# Side-chain changes in a minibinder against the SurA PpiC domain

The binder covered a surface of strands, loops and short helical stretches on the PpiC domain of the chaperone SurA from Methylobacillus flagellatus. The structures and outcomes reported here were predicted by a model and have not been verified by measurement.

Target sequence: VDQTHVRHILIKLSEVVSELEAEQKINSIKERLDHGADFAELARQYSEDASANNGGDLGWTNAGDTVPAFEKAMNALDINEISAPVRTPFGWHIIQVLE

Starting binder, 72 residues: RTEEERERLLIELLKRVARRNGVEHLDSSSMFQIILALFKKNGSYYKFYKMSEEEQEAALEEAVRDWLRAQQ

Predicted starting complex, target first:
Amino acid sequence: VDQTHVRHILIKLSEVVSELEAEQKINSIKERLDHGADFAELARQYSEDASANNGGDLGWTNAGDTVPAFEKAMNALDINEISAPVRTPFGWHIIQVLE
Amino acid sequence: RTEEERERLLIELLKRVARRNGVEHLDSSSMFQIILALFKKNGSYYKFYKMSEEEQEAALEEAVRDWLRAQQ
């Protein structure tokens, strides 16, 4: 089975939140995760994707279900590993593979 | 075509299809969700990019309409 269970935190770009501000926010979130903060709780608090209410959970994804930049970062992760910030056309993501 | 060009063209097409369906502004998180659903339904972005422009547009139209129904 070529499925990956993945969750993410998205800080989107908008007229209110510039690229620099979004990058600074995602970097701050990454620092907190690196020091033991709970991924799902940070997703609920800060993620701007609809998945935020479910801890950022995107469910099971197949190869090619996400855009290439997201997929490349996701595929480089071990199970439970949390990515560095990842830029996509949608903003900045932090990605974690659950299985 | 590079992957960046494909992504940019996909975003442009999505925005055009959304406008045709009455959605003048589509934020990044909405676009992320629509494209995720699109690729899940159509077998991947690799498969999507092998479709004709007419097929791509039809698939995007359906994805936008599905998203609109989810918004109520």

In the starting complex, binder helix 2 ran across target H8, L58, F70, F90 and H93, reaching K12 and D49 toward one end and D65 toward the other. Helix 1 lay against target P68 and P89, while helix 3 and the loop before it met the target around G64. Each candidate was compared with the reference, meaning the best design up to that point, which was initially the starting binder.

## 1. I35->F

Binder I35, in helix 2, rested against target F90. The change I35->F was probably neutral for predicted binding and was not kept.

The phenylalanine also met F90, while binder Q33 lost its packing against target D49. An aromatic ring apparently offered no net advantage over a branched aliphatic side chain.

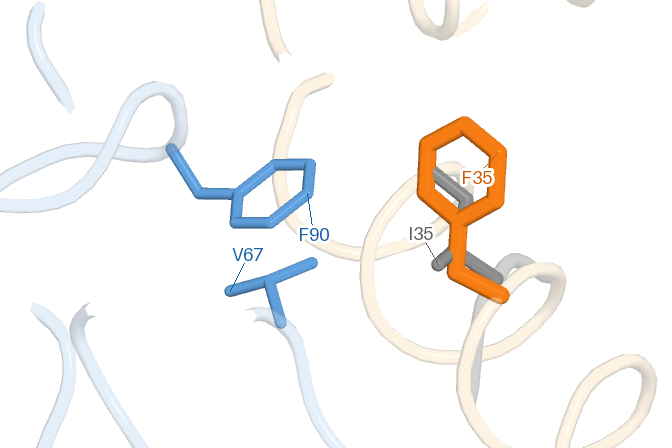
The change I35->F near target V67 and F90, with the old side chain in gray, the new one in orange and target residues in blue. These views use one predicted model apiece and draw its polar contacts as dashes; the text counts only contacts that most of the models share.

## 2. Q33->R

Binder Q33, in helix 2, hydrogen-bonded to target D49 and touched both D49 and A50. Against the reference, Q33->R likely tied on predicted binding, so glutamine stayed.

Arginine formed a salt bridge with D49 but gave up the packing. The exchange may have been even because charged groups pay a price for shedding water when they pair.

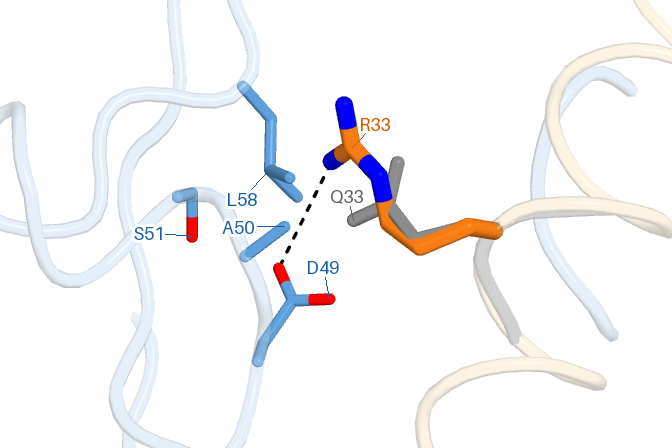
The change Q33->R beside target D49, A50, S51 and L58.

## 3. F32->Y

Binder F32 projected from helix 2 among target H8, D49, L58, F70, F90 and H93. With F32->Y, the predicted interaction was severely undermined, and the candidate was rejected.

The model could not place the binder reliably, so no new contacts could be assigned. The added hydroxyl plausibly lacked room, or a hydrogen-bond partner, in this largely aromatic pocket.

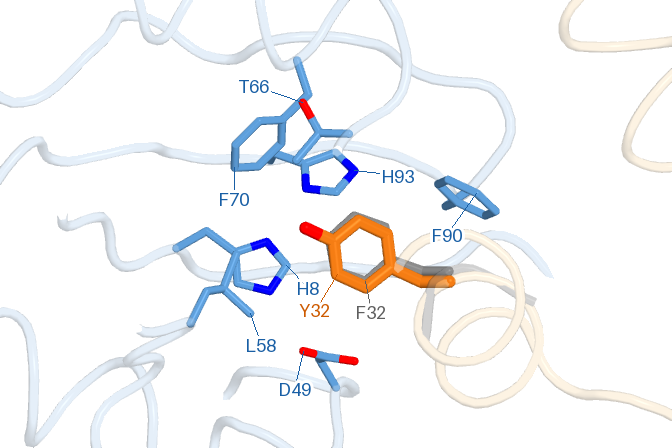
The change F32->Y among target H8, D49, L58, F70, F90 and H93.

## 4. S44->Q

Binder S44, in the loop before helix 3, lay against target G64. When S44->Q was made, computed binding stayed about level, and the reference stood.

Glutamine touched target A63 and G64 and hydrogen-bonded to D65. Elsewhere, binder S28 gained a hydrogen bond to the target F90 backbone, and binder F39 reached target V67. The cost of ordering a longer polar side chain may have cancelled these additions.

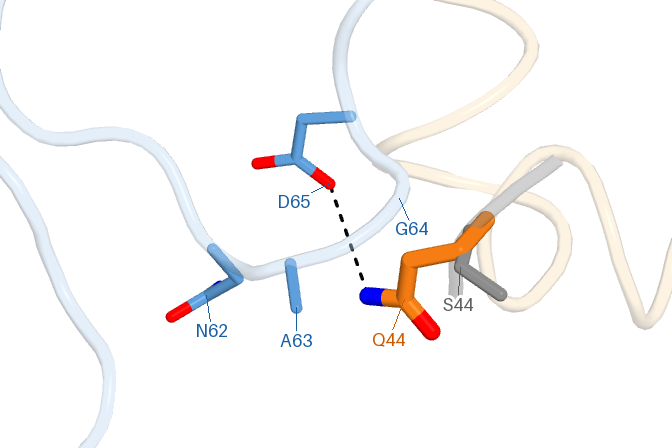
The change S44->Q alongside target N62, A63, G64 and D65.

## 5. S29->A

Binder S29, early in helix 2, hydrogen-bonded to the backbone of target E48. The prediction marked S29->A as probably a better binder, and it became the reference.

Alanine lost that bond and leaned on target K12. Binder S28 gained a hydrogen bond to the target F90 backbone, while binder E7 left target P68. Alanine favors helices and is easier to bury than serine, which may have helped this turn settle against the target.

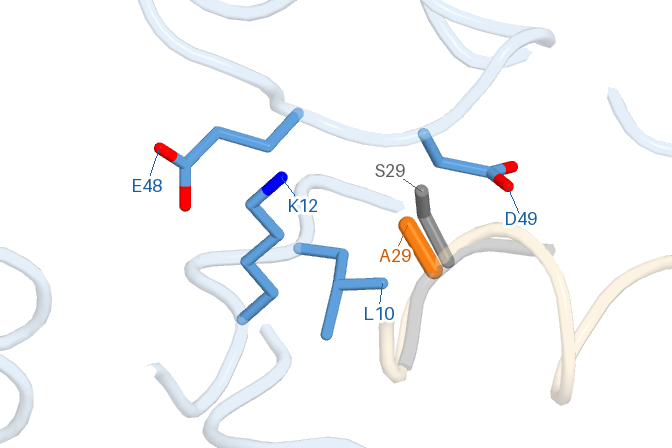
The change S29->A near target L10, K12, E48 and D49.

## 6. M31->Q

Binder M31, in helix 2, touched target F90. Against the reference, M31->Q likely won on predicted binding and was carried forward.

Glutamine touched the same residue, so the contacts did not explain the gain. One possibility is that a polar tip suited a partly exposed position while the carbon stem still covered the ring.

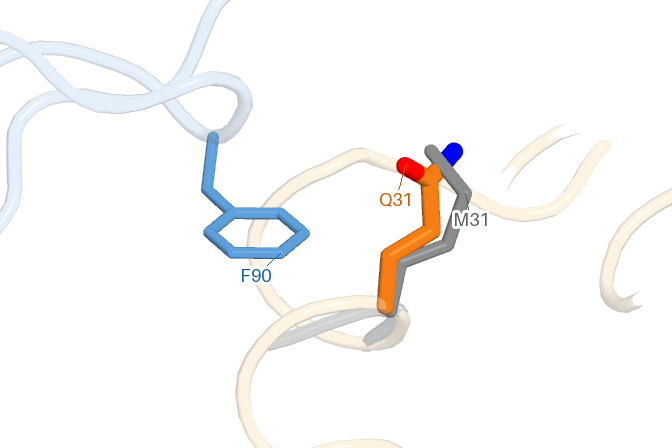
The change M31->Q next to target F90.

## 7. Y46->R

Binder Y46, in helix 3, sat against target G64. Owing to Y46->R, the modelled interaction was reinforced, and this candidate took over as the reference.

Arginine made no lasting contact with the target, although binder F39 now reached target V67. The benefit may have been indirect, arising from a small shift in seating or from added positive charge near an acidic target.

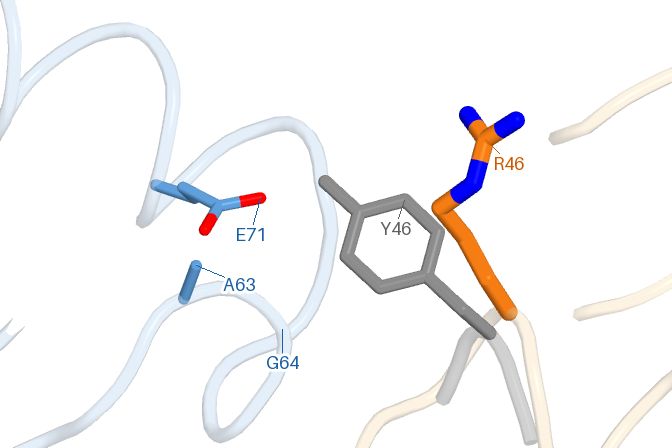
The change Y46->R with target A63, G64 and E71.

## 8. A29->M

Binder A29, in helix 2 of the reference, leaned on target K12. When A29->M was introduced, predicted binding fell steeply, and alanine was retained.

No dependable bound arrangement emerged. Since serine had been accommodated and alanine had done better, the likeliest reading was that the space here was too tight for methionine.

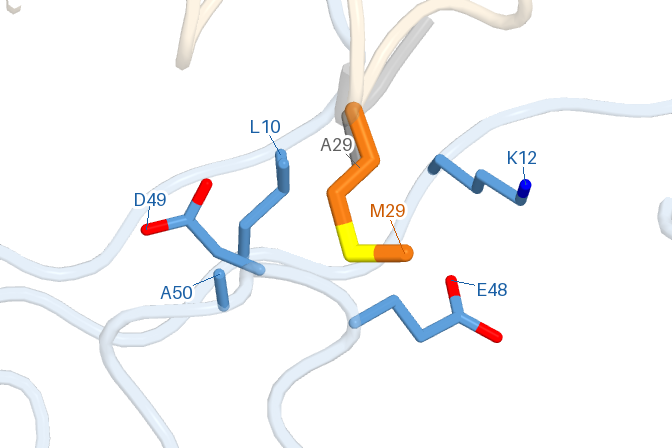
The change A29->M near target L10, K12, E48, D49 and A50.

## 9. S28->D

Binder S28, at the start of helix 2, touched target L13 and F90 and hydrogen-bonded to the backbone of each. The S28->D candidate was predicted to be a much worse binder and was discarded.

Its position on the target was uncertain. A serine hydroxyl can donate a hydrogen bond to a backbone carbonyl, whereas a charged aspartate cannot, so the change probably placed an unsatisfied charge against the target's main chain.

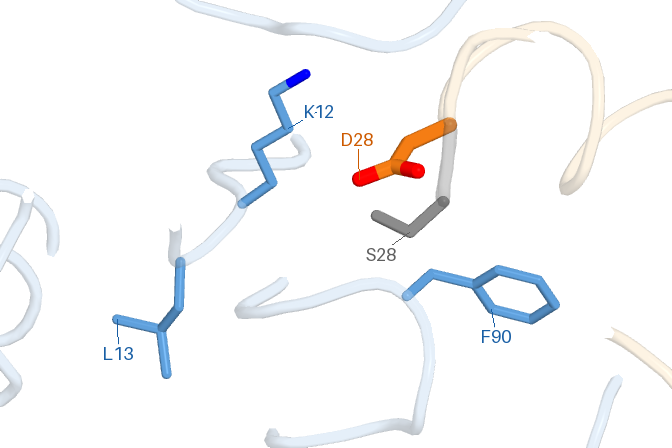
The change S28->D beside target K12, L13 and F90.

## 10. E7->R

Binder E7, in helix 1, rested on target P89. Against the reference, E7->R lost heavily on computed binding and was dropped.

Arginine still rested on P89, leaving the loss unexplained by the contacts. Reversing the charge might have disturbed the binder itself, whose first helix already carried arginines on either side of this position.

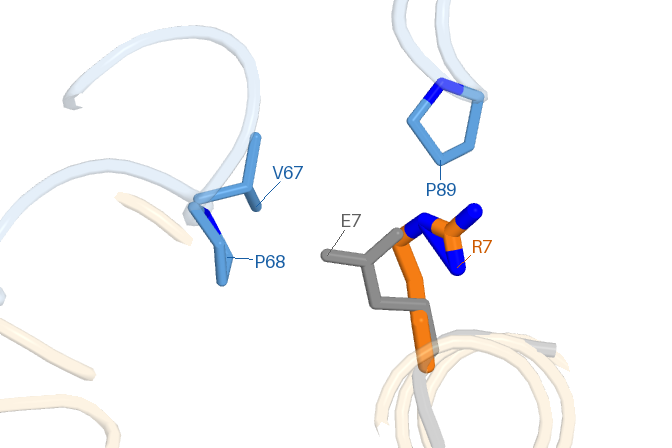
The change E7->R near target V67, P68 and P89.

## 11. Q33->D

In the reference, binder Q33 lay against target D49 and hydrogen-bonded to it. As a result of Q33->D, the predicted interaction was weakened, and the change was not adopted.

Aspartate touched target A50 and bonded to its backbone, but brought a negative charge close to D49. Binder A29 gained contact with target E48 and D49, and binder F32 with target L10. Farther along helix 2, F39 left target V67 and K40 lost its salt bridge to target D65. Charge repulsion probably shifted the helix and outweighed the new contacts.

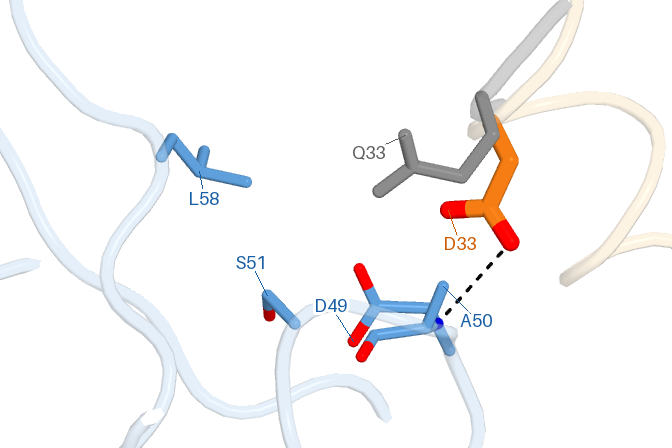
The change Q33->D with target D49, A50, S51 and L58.

## 12. Y45->F

Binder Y45, in helix 3, touched target G64 and P68, shared a main-chain hydrogen bond with G64, and hydrogen-bonded to target E71. When Y45->F was made, modelled binding went down, so tyrosine remained.

Phenylalanine preserved the packing and the main-chain bond but lost the bond to E71. This pointed to the hydroxyl, a good donor for a carboxylate, as a useful part of the interface.

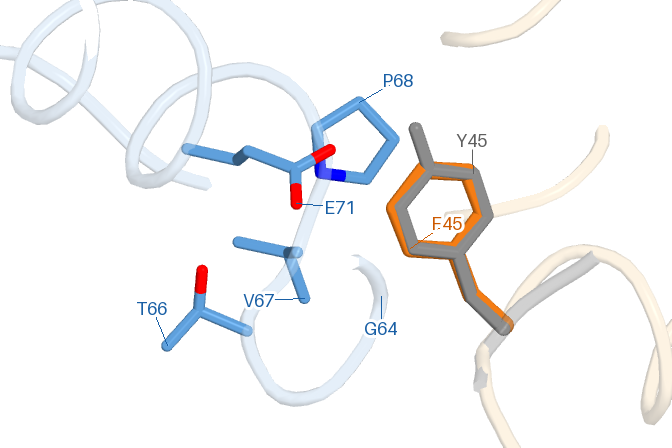
The change Y45->F among target G64, T66, V67, P68 and E71.

## 13. Q33->R

Binder Q33 still touched and hydrogen-bonded to target D49, now in a reference carrying S29->A + M31->Q + Y46->R. In this setting, Q33->R was probably a neutral change for predicted binding and was set aside.

Arginine both lay against D49 and formed a salt bridge with it. As in candidate 2, a charged partner for this aspartate seemed no more useful than a neutral hydrogen-bond donor.

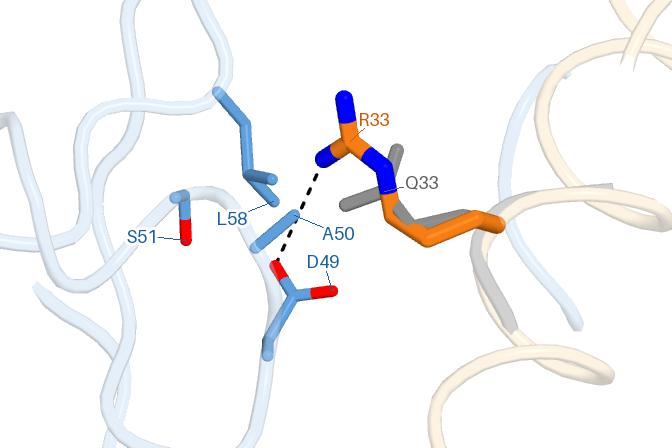
The change Q33->R near target D49, A50, S51 and L58.

## 14. E54->G

Binder E54, in helix 4, had no persistent contact with the target. Compared with the reference, E54->G came out roughly even on expected binding and was not carried forward.

Glycine made no such contact either. Although glycine tends to destabilize helices, this position was probably too far from the interface for that to show.

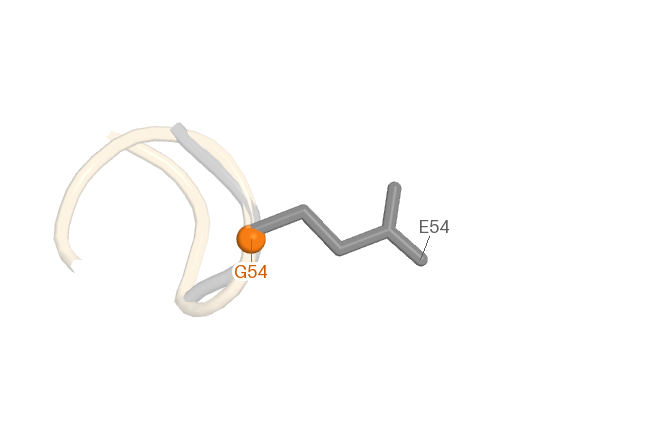
The change E54->G, with no target residue near enough to be drawn.

## 15. S44->G

Binder S44 still lay against target G64 from the loop before helix 3. Through S44->G, the predicted interaction was strengthened, and the candidate became the reference.

Glycine only grazed target A63, G64 and D65, so new contacts did not account for the gain. Glycine permits backbone angles that other residues resist, and it may have eased the turn leading into binder Y45. That would also fit the lack of benefit from glutamine, despite its added contacts.

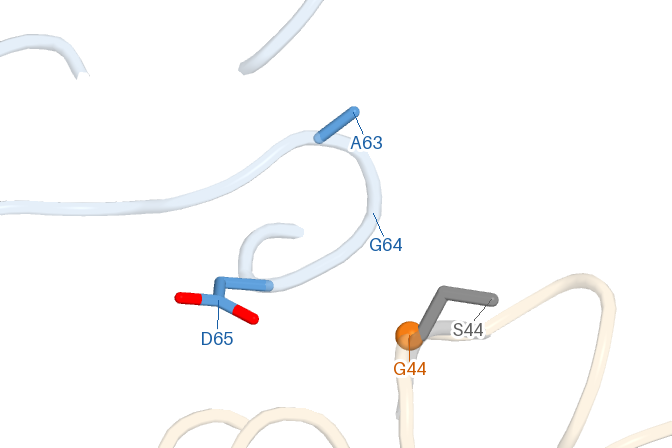
The change S44->G alongside target A63, G64 and D65.

## 16. F32->Y

In the updated reference, binder F32 remained surrounded by target H8, D49, L58, F70, F90 and H93. When F32->Y was made here, computed binding dropped sharply, and phenylalanine was kept.

Tyrosine touched target H8, V67, F90 and H93 but no longer met D49, L58 or F70. Binder Q33 lost its hold on target D49, binder L36 moved from target D65 to T66, and binder E7 regained target P68. The hydroxyl appeared to displace the ring and disturb helix 2, consistent with candidate 3.

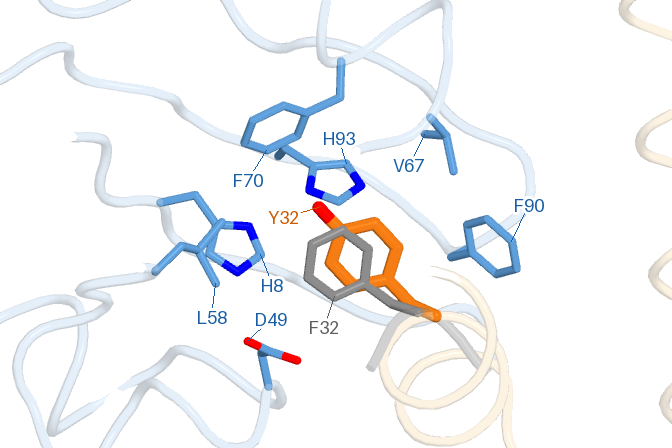
The change F32->Y with target H8, D49, L58, V67, F70, F90 and H93.

## The final design

The best design overall was candidate 15, which carried S29->A + M31->Q + S44->G + Y46->R. It was predicted to bind far better than the starting binder, and its interface was modelled with confidence.

Final sequence: RTEEERERLLIELLKRVARRNGVEHLDSASQFQIILALFKKNGGYRKFYKMSEEEQEAALEEAVRDWLRAQQ

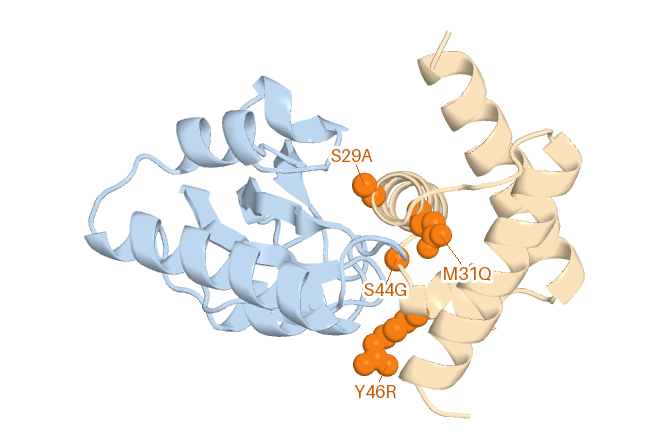
The whole final complex, with the target in pale blue, the binder in pale orange and the side chains that differ from the start as orange spheres.

## What the target wants from a binder

The predictions favored a helix that placed phenylalanine at binder position 32 into the pocket of target H8, L58, F70, F90 and H93. Small residues were preferred one turn earlier: serine at 28 to bond with the target backbone, and alanine at 29 against target K12. Binder position 33 suited a hydrogen-bond donor for target D49, either glutamine or arginine, and position 45 suited tyrosine, whose hydroxyl reached target E71.

Around this core, the model favored glutamine at binder position 31, glycine at 44 and arginine at 46, although none gained a firm contact of its own. Position 35 accepted isoleucine or phenylalanine against target F90. Salt bridges from binder D27 to target K12 and from binder K40 to target D65 flanked the site, but neither position was varied.

The predictions argued against tyrosine at binder position 32, a long side chain at 29, aspartate at 28 or 33, arginine at 7 and removal of the hydroxyl at 45. Overall, they favored a close fit and well-matched polar groups over simply adding contacts.